# Nanobody variants against a Rap1a immunity protein domain

## The starting interface

The starting design was a nanobody (VHH) positioned against a largely helical surface of its target, a Rap1a immunity protein domain-containing protein from Hyphomicrobiales. All structures and binding effects described here were predicted by computation, and none was measured in a laboratory.

Target sequence: MSIARGAPAAAEKRDWIFSGFELIEALEGRSGDEMSGEVGRIVSNARAIAYIAGVADAASGARWCGAGNVLPHELVDRVYTYLRTLASDRLKGSASSLVVEGLAEAFPCRAN

Starting design: EVQLVESGGGVVQPGGSLRLSCAASGFLLYGSFMYWYRQAAGIERELIASIFRGGRTDYVDSVKGRFTISRDNSENTMYLQMNSLRAEDTGLYYCAKQDDAVLLALSLFLDDLLVWGQGTLVTVSS

Computed backbone of the complex, before any changes:
Amino acid sequence: MSIARGAPAAAEKRDWIFSGFELIEALEGRSGDEMSGEVGRIVSNARAIAYIAGVADAASGARWCGAGNVLPHELVDRVYTYLRTLASDRLKGSASSLVVEGLAEAFPCRAN
Amino acid sequence: EVQLVESGGGVVQPGGSLRLSCAASGFLLYGSFMYWYRQAAGIERELIASIFRGGRTDYVDSVKGRFTISRDNSENTMYLQMNSLRAEDTGLYYCAKQDDAVLLALSLFLDDLLVWGQGTLVTVSS
């Protein structure tokens, strides 16, 4: 029977590191566990910040612009603010595309 | 150059109130995990209050209901409102922020993952 083609099992198995939800949780200090405590929250936040920076670097000049004139904290703030505007459905997917959307919204490239 | 400067400490009677300030420079306070610690003489620093991105706060049980952490983003300043003060609240009060370089840290001790202010003294005595 047609089994795996209608609803791909990859919706539960994923090949990306963060969902939008997970990125928000890390940025808000809600991702620690008992063994990690506050250290775990700090490390998770730092990983989220590094993730955003990496995506921003890769997309710079193509999907968002102004890299030399925007502080790293400003990038993270604008992405976080954007993520908080999204419906739950959008946040289930890969954070990388959402980060690019947030950067493009906040720092668009100029049209010729 | 990240700097954190505490102020507002002083001598107060039991039951009194004080408001501590932590003025931040070199970073935007609202985008950082921020903390208040205190240290009584001869004792290790104690985490007493936290404020996270988005405004969520946590407190140690001994200060819940008496202390309130807050921030003013327009002044880039964090506050600790301390009410119903007790003798055991006497100590040096430090503000701290998450160190941005924590991914390179080789320590899992919280103190090593933070950037610290110099402290402000609170004395609760008759």

Residues are numbered sequentially along each chain, not by an antibody convention. In the binder's CDR1, F33 lay against target L27, E28, G29, R41 and N45, and Y35 hydrogen-bonded to target E38. CDR2 placed F52 against target E38 and R41, R53 between target L27 and Y80, and R56 beside the target loop at G29 and R30. In CDR3, Q98, L103, L110 and L113 lined the target helix from E38 to A46.

Each trial modified the incumbent, meaning the best design so far, and was compared with it. All substitutions were in the binder.

## The central helix and its neighbours

Trial 1 combined Y30S in CDR1 with Q98G in CDR3. Y30 had no persistent target contact, whereas Q98 rested on target I42 and hydrogen-bonded to its backbone and to target N45. Predicted binding deteriorated sharply, and the variant could not be placed reliably on the target. Glycine has no side chain to make those bonds, a likely cause, although the substitutions were not tested separately.

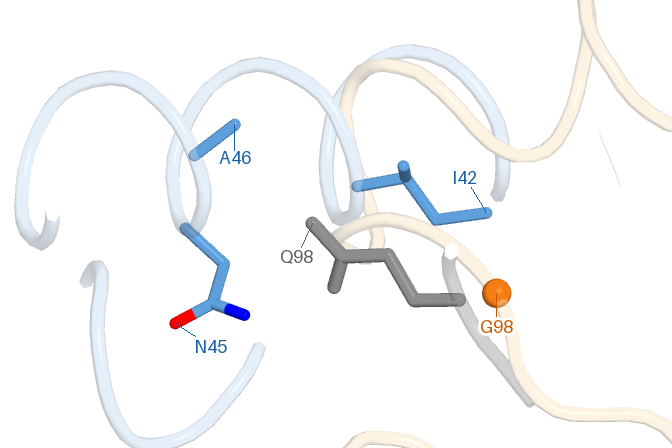
Q98G is overlaid on the incumbent's pose near target I42, N45 and A46, with the old side chain gray, the new residue orange and target residues blue. Each close-up shows one of several predicted models, with close polar atoms joined by dashes; the description keeps to bonds found in a majority of the models.

Trial 2 paired Y30R with R53T in CDR2. Y30 lay outside the steady interface, while R53 touched target L27 and Y80 and hydrogen-bonded to the L27 backbone and N45. Put simply, the pair was predicted to make the binder stick far less tightly. No dependable pose emerged. Threonine was probably too short to span these partners, though Y30R may also have contributed.

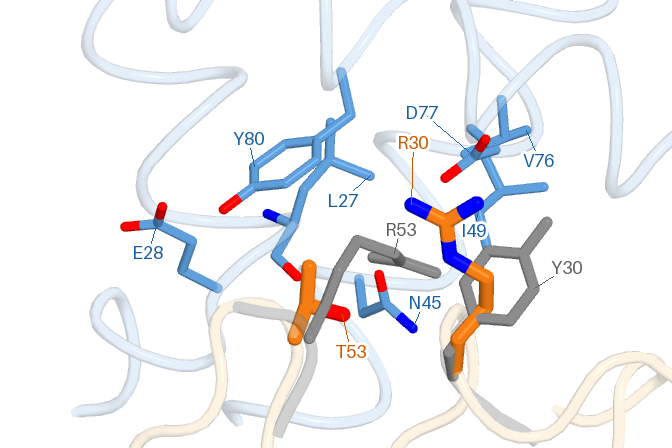
R53T and Y30R are overlaid on the incumbent's pose near target L27, N45, D77 and Y80.

Trial 3 introduced Q98Y and L108I in CDR3, where Q98 engaged target I42 and N45 and L108 only grazed target V39. In the prediction, this sequence bound much more loosely, with no well-defined placement. A rigid aromatic ring may not fit where the slender glutamine reached the helix backbone, but an effect of L108I could not be excluded.

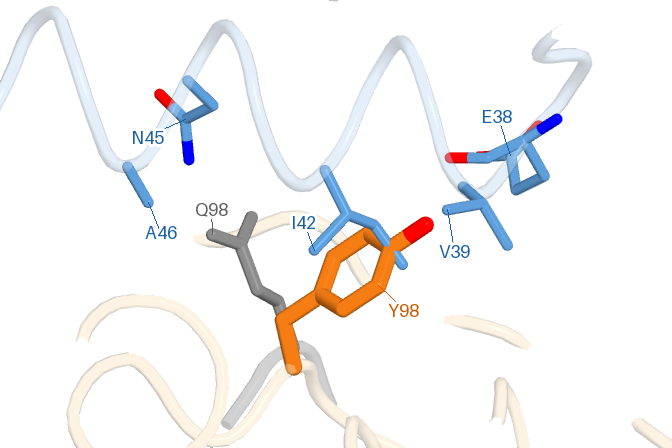
Q98Y is overlaid on the incumbent's pose beside target I42, N45 and A46.

## The CDR1 and CDR2 face

Trial 4 made L28T in CDR1 and F52Y in CDR2. L28 had brushed target H73, and F52 lay against target E38 and R41. The pair made predicted binding stronger, and the variant became the incumbent. Y52 kept the ring's contacts and added hydrogen bonds to E38 and R41. T28 formed a backbone hydrogen bond with H73, while binder R56 lost its bond to the target G29 backbone. A hydroxyl plausibly suited the charged neighbours of position 52, although the gain belonged to the pair.

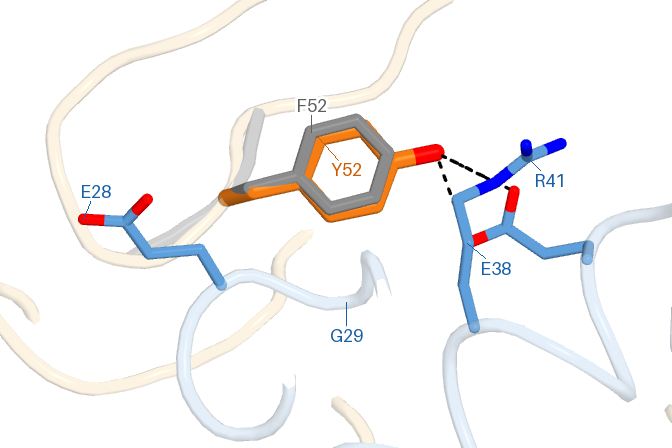
F52Y is shown with target E28, G29, E38 and R41.

Trial 5 combined Y30W with R53N. Y30 now grazed target T81, and R53 still linked target L27, N45 and Y80. The substitutions greatly reduced predicted affinity. W30 made only glancing contact with target D77. N53 kept the L27 backbone bond and the Y80 contact, but neither packed against L27 nor bonded to N45. Binder F33 exchanged target L27 for I42, and Q98 stopped packing against N45. Asparagine apparently reproduced only part of arginine's role, with the share of Y30W unresolved.

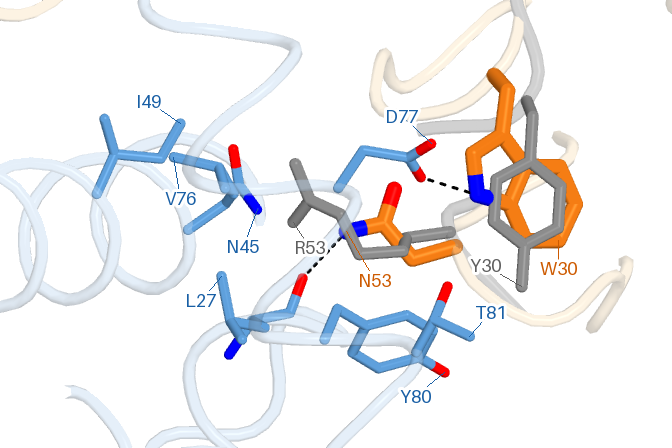
R53N and Y30W are shown with target L27, N45, D77, Y80 and T81.

Trial 6 replaced two CDR2 arginines through R53M and R56Y. R53 held target L27, N45 and Y80, while R56 sat near the like charges of target R30 and R41. With these introduced, computed affinity fell steeply, and the pose became uncertain. Methionine offers length without arginine's charge or hydrogen-bond donors, and that loss may have outweighed any relief of repulsion at position 56.

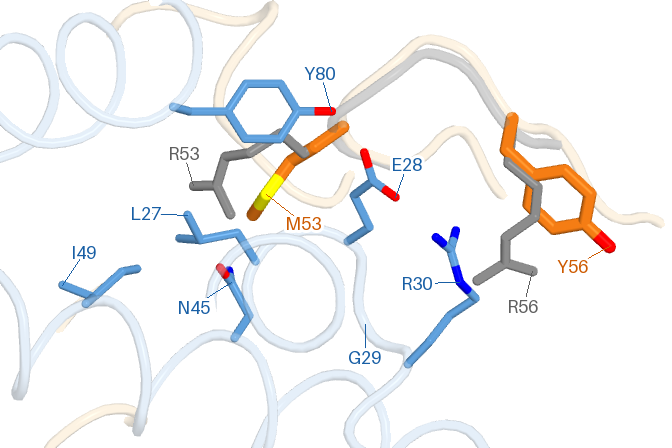
R53M and R56Y are overlaid on the incumbent's pose near target L27, R30, N45 and Y80.

Trial 7 joined F33I in CDR1 to L114A in CDR3. F33 covered target L27, E28, G29, R41 and N45, whereas L114 scarcely reached target I42. Modelled binding deteriorated severely, and no reliable arrangement was found. The broad, flat ring seemed the likelier loss, since a branched isoleucine would struggle to cover the same surface, but neither change was isolated.

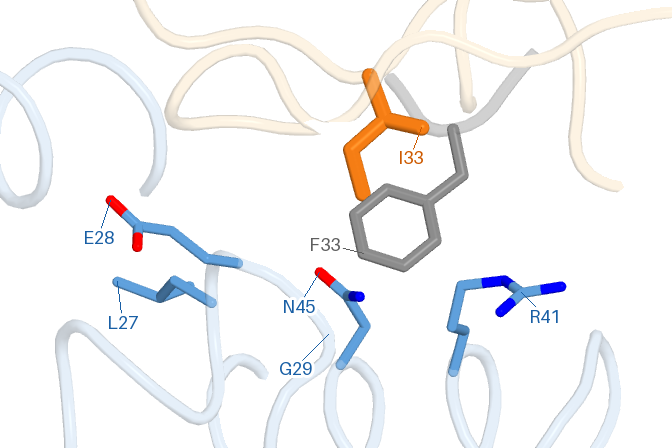
F33I is shown with target L27, E28, G29, R41 and N45.

Trial 8 introduced G26S and Y35D in CDR1. G26 lightly touched target H73, and Y35 both packed against and hydrogen-bonded to target E38. This binder was expected to stick much less tightly. S26 had no lasting contact, D35 formed a salt bridge with target R41, and the pose shifted. Binder Y52, R56 and L104 gained contacts with target G29, R30 and P72, respectively. However, the T28 bond to target H73 disappeared, as did the Y52 bond and framework L47 contact with target E38. Aspartate may have been repelled by E38, and the new salt bridge evidently did not offset the pair's cost.

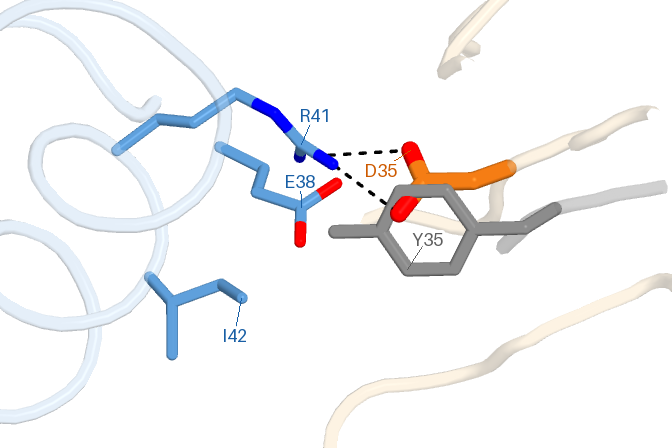
Y35D is shown with target E38, R41 and I42.

## CDR3 and the target's V39 and I42 patch

Trial 9 made the single substitution F109D at a CDR3 position without steady target contact. The sequence was predicted to bind more tightly and became the incumbent. D109 also stayed clear of the target. Elsewhere, binder Y30 settled against target D77, and T28 lost its bond with target H73. These contacts did not clearly explain the gain, which may have arisen through the conformation of the loop.

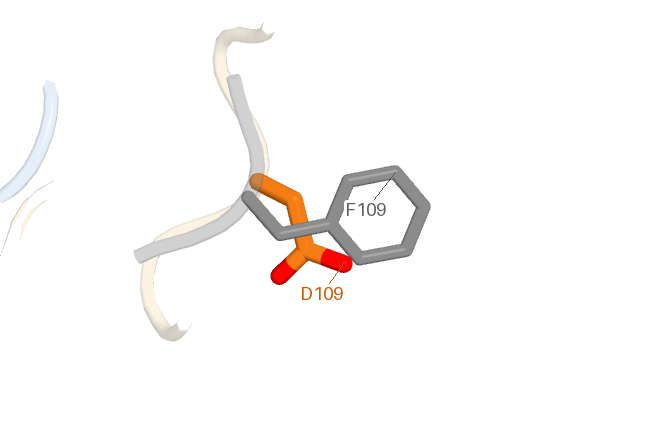
F109D is shown, with no target residue near enough to be drawn.

Trial 10 tested L113M alone, changing a leucine that rested on target V39 and I42. It made predicted binding much weaker. M113 left V39 and only skimmed I42, and binder Q98 lost both its packing and its backbone bond with I42. Binder Y30 moved from target D77 to Y80, while G26 and G54 gained backbone bonds with target H73 and Y80, respectively. Because both side chains are hydrophobic, leucine's branched shape probably mattered for seating CDR3 on the helix.

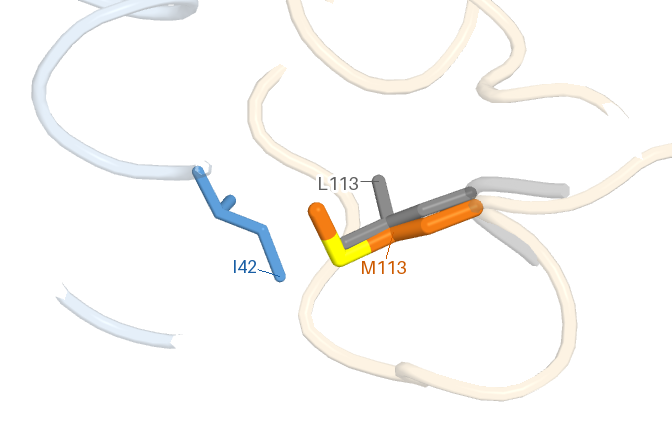
L113M is shown beside target I42, with the incumbent overlaid on the variant's pose.

Trial 11 combined R53V with L110V. R53 engaged target L27, N45 and Y80, and L110 in CDR3 touched target V39. The substitutions markedly reduced modelled affinity. V110 still touched V39, but V53 retained only Y80. Binder F33 again traded target L27 for I42, Y30 left target D77, and R56 lost a bond to the target E28 backbone. The pattern pointed to position 53, where valine lacks both reach and polar groups, without isolating it.

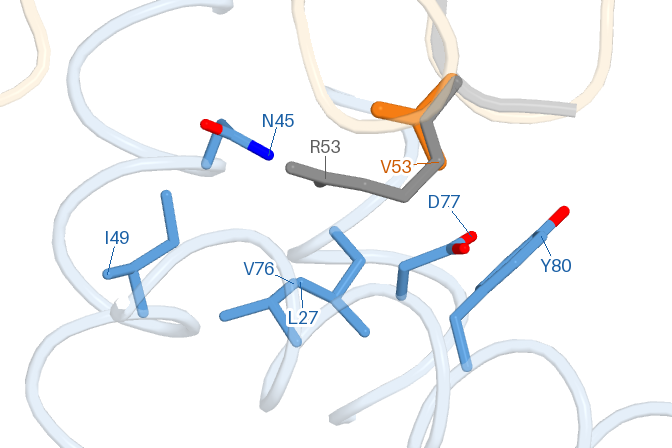
R53V is shown with target L27, N45, D77 and Y80.

Trial 12 made D99S and L110P in CDR3. D99 had no consistent target partner, and L110 lay on target V39. With both introduced, predicted affinity rose, and the variant became the incumbent. Neither S99 nor P110 held a steady contact. Binder Y52 gained packing against target G29, and L113 lost its packing against target I42. The contacts offered no clear explanation. Proline may have restrained the loop, or removing a charge may have helped.

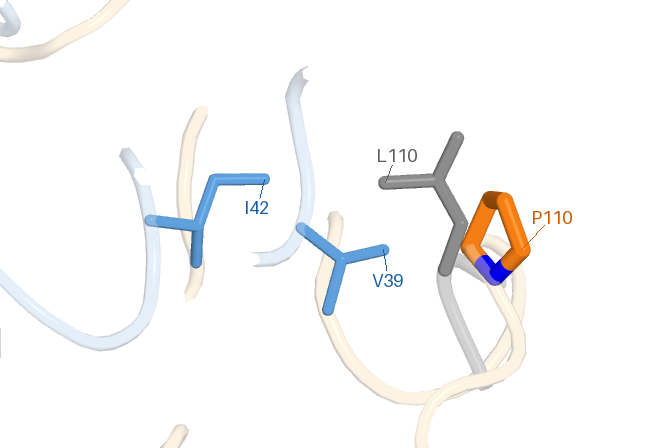
L110P is shown with target V39 and I42.

## The polar contacts of CDR2 and CDR3

Trial 13 paired R53Y with R56V. In this incumbent, R53 packed against target L27 and Y80, bonded to the L27 backbone and formed a salt bridge with target D77. R56 touched target R30 and bonded to the backbone of target E28 and G29, despite the positive charges nearby. Predicted binding deteriorated greatly, leaving no trustworthy pose. The likely reason was that tyrosine cannot form the salt bridge and valine cannot supply side-chain hydrogen bonds.

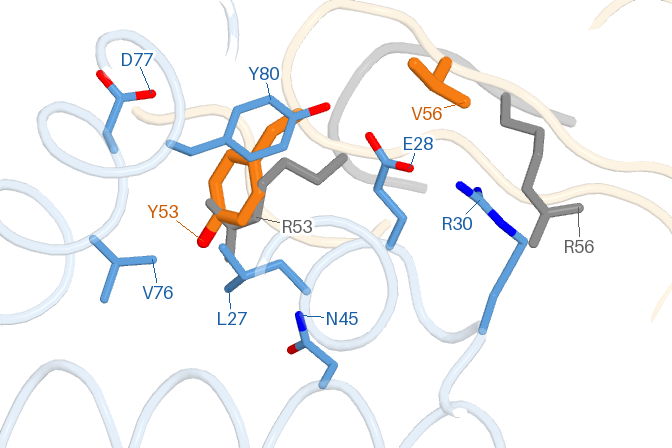
R53Y and R56V are shown with target L27, E28, R30, D77 and Y80.

Trial 14 introduced Y52D and R53L. Y52 touched target E28, G29, E38 and R41, hydrogen-bonding to E38 and R41, while R53 linked target L27, D77 and Y80. The computed result was a binder that stuck far less tightly and had no settled position. Stripping the ring from one position and the positive charge from the next probably dismantled much of the CDR2 interface.

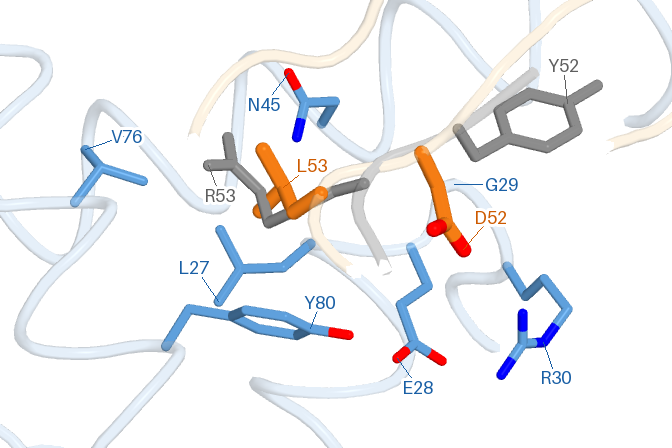
R53L and Y52D are shown with target L27, E28, G29, N45 and Y80.

Trial 15 combined Y52W with Q98T, replacing the hydrogen-bond partner of target E38 and R41 and that of target I42 and N45. The sequence was predicted to bind far more loosely, and its placement was unreliable. Tryptophan is bulkier than tyrosine and lacks its hydroxyl, and threonine is shorter than glutamine, so either or both could have been responsible.

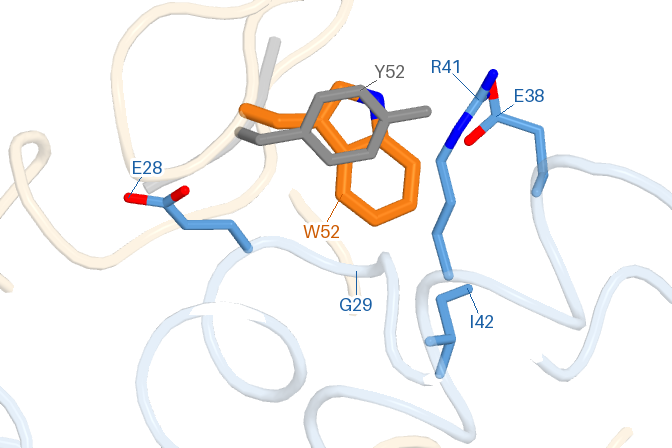
Y52W is shown with target E28, G29, E38, R41 and I42.

## The periphery of CDR3

Trial 16 tested L106P at a position with no sustained target contact. It made predicted binding weaker, and the incumbent was retained. P106 likewise had no steady partner. Binder L114 gained contact with target I42, but R53 lost its salt bridge with target D77. Proline's backbone constraint may have altered the fit indirectly.

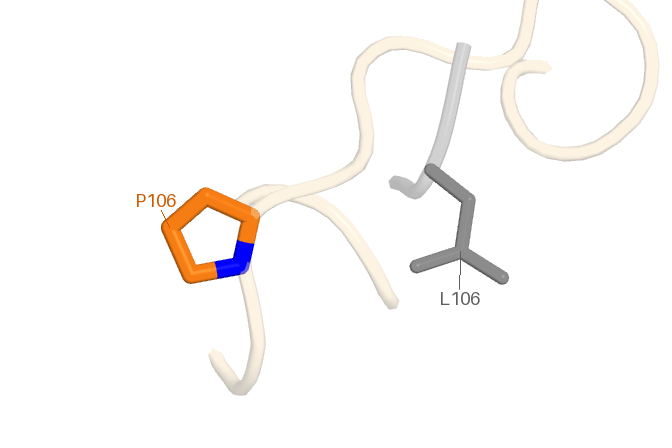
L106P is shown with the incumbent overlaid on the variant's pose and no target residue within drawing range.

## The whole interface

The best design was the trial 12 variant, which carried L28T, F52Y, D99S, F109D and L110P. It was predicted to bind far better than the start, and its interface was modelled with confidence.

Final design: EVQLVESGGGVVQPGGSLRLSCAASGFTLYGSFMYWYRQAAGIERELIASIYRGGRTDYVDSVKGRFTISRDNSENTMYLQMNSLRAEDTGLYYCAKQSDAVLLALSLDPDDLLVWGQGTLVTVSS

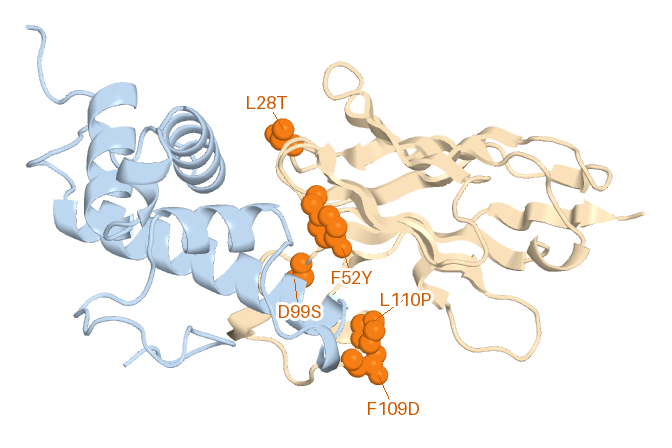
The final complex is shown with the target pale blue, the binder pale orange and the side chains that differ from the start as orange spheres.

The predictions favored a binder with a long, positively charged arginine at position 53, reaching target L27, D77 and Y80. Every replacement there fared far worse, though each came with a second substitution. They also favored tyrosines at 35 and 52 to bond with target E38, the latter also reaching R41, and a flat phenylalanine at 33 over target L27 to G29. Glutamine at 98 suited target I42 and N45. These preferences likewise rested on paired changes, whereas that for leucine over methionine at 113, against target V39, was tested alone. Binder V102, L103 and L108 added hydrophobic cover along the helix, and R56 bonded to the target backbone at E28 and G29, although their separate importance was not established.

The predictions disfavored variants that shortened the central side chains, removed their hydrogen-bonding groups or placed aspartate at 35 or 52 near target E38. Room for improvement appeared at CDR3 positions without steady contact in the final design, with aspartate at 109 and the pairing of serine 99 with proline 110. That latitude depended on position, since proline at 106 lowered predicted affinity.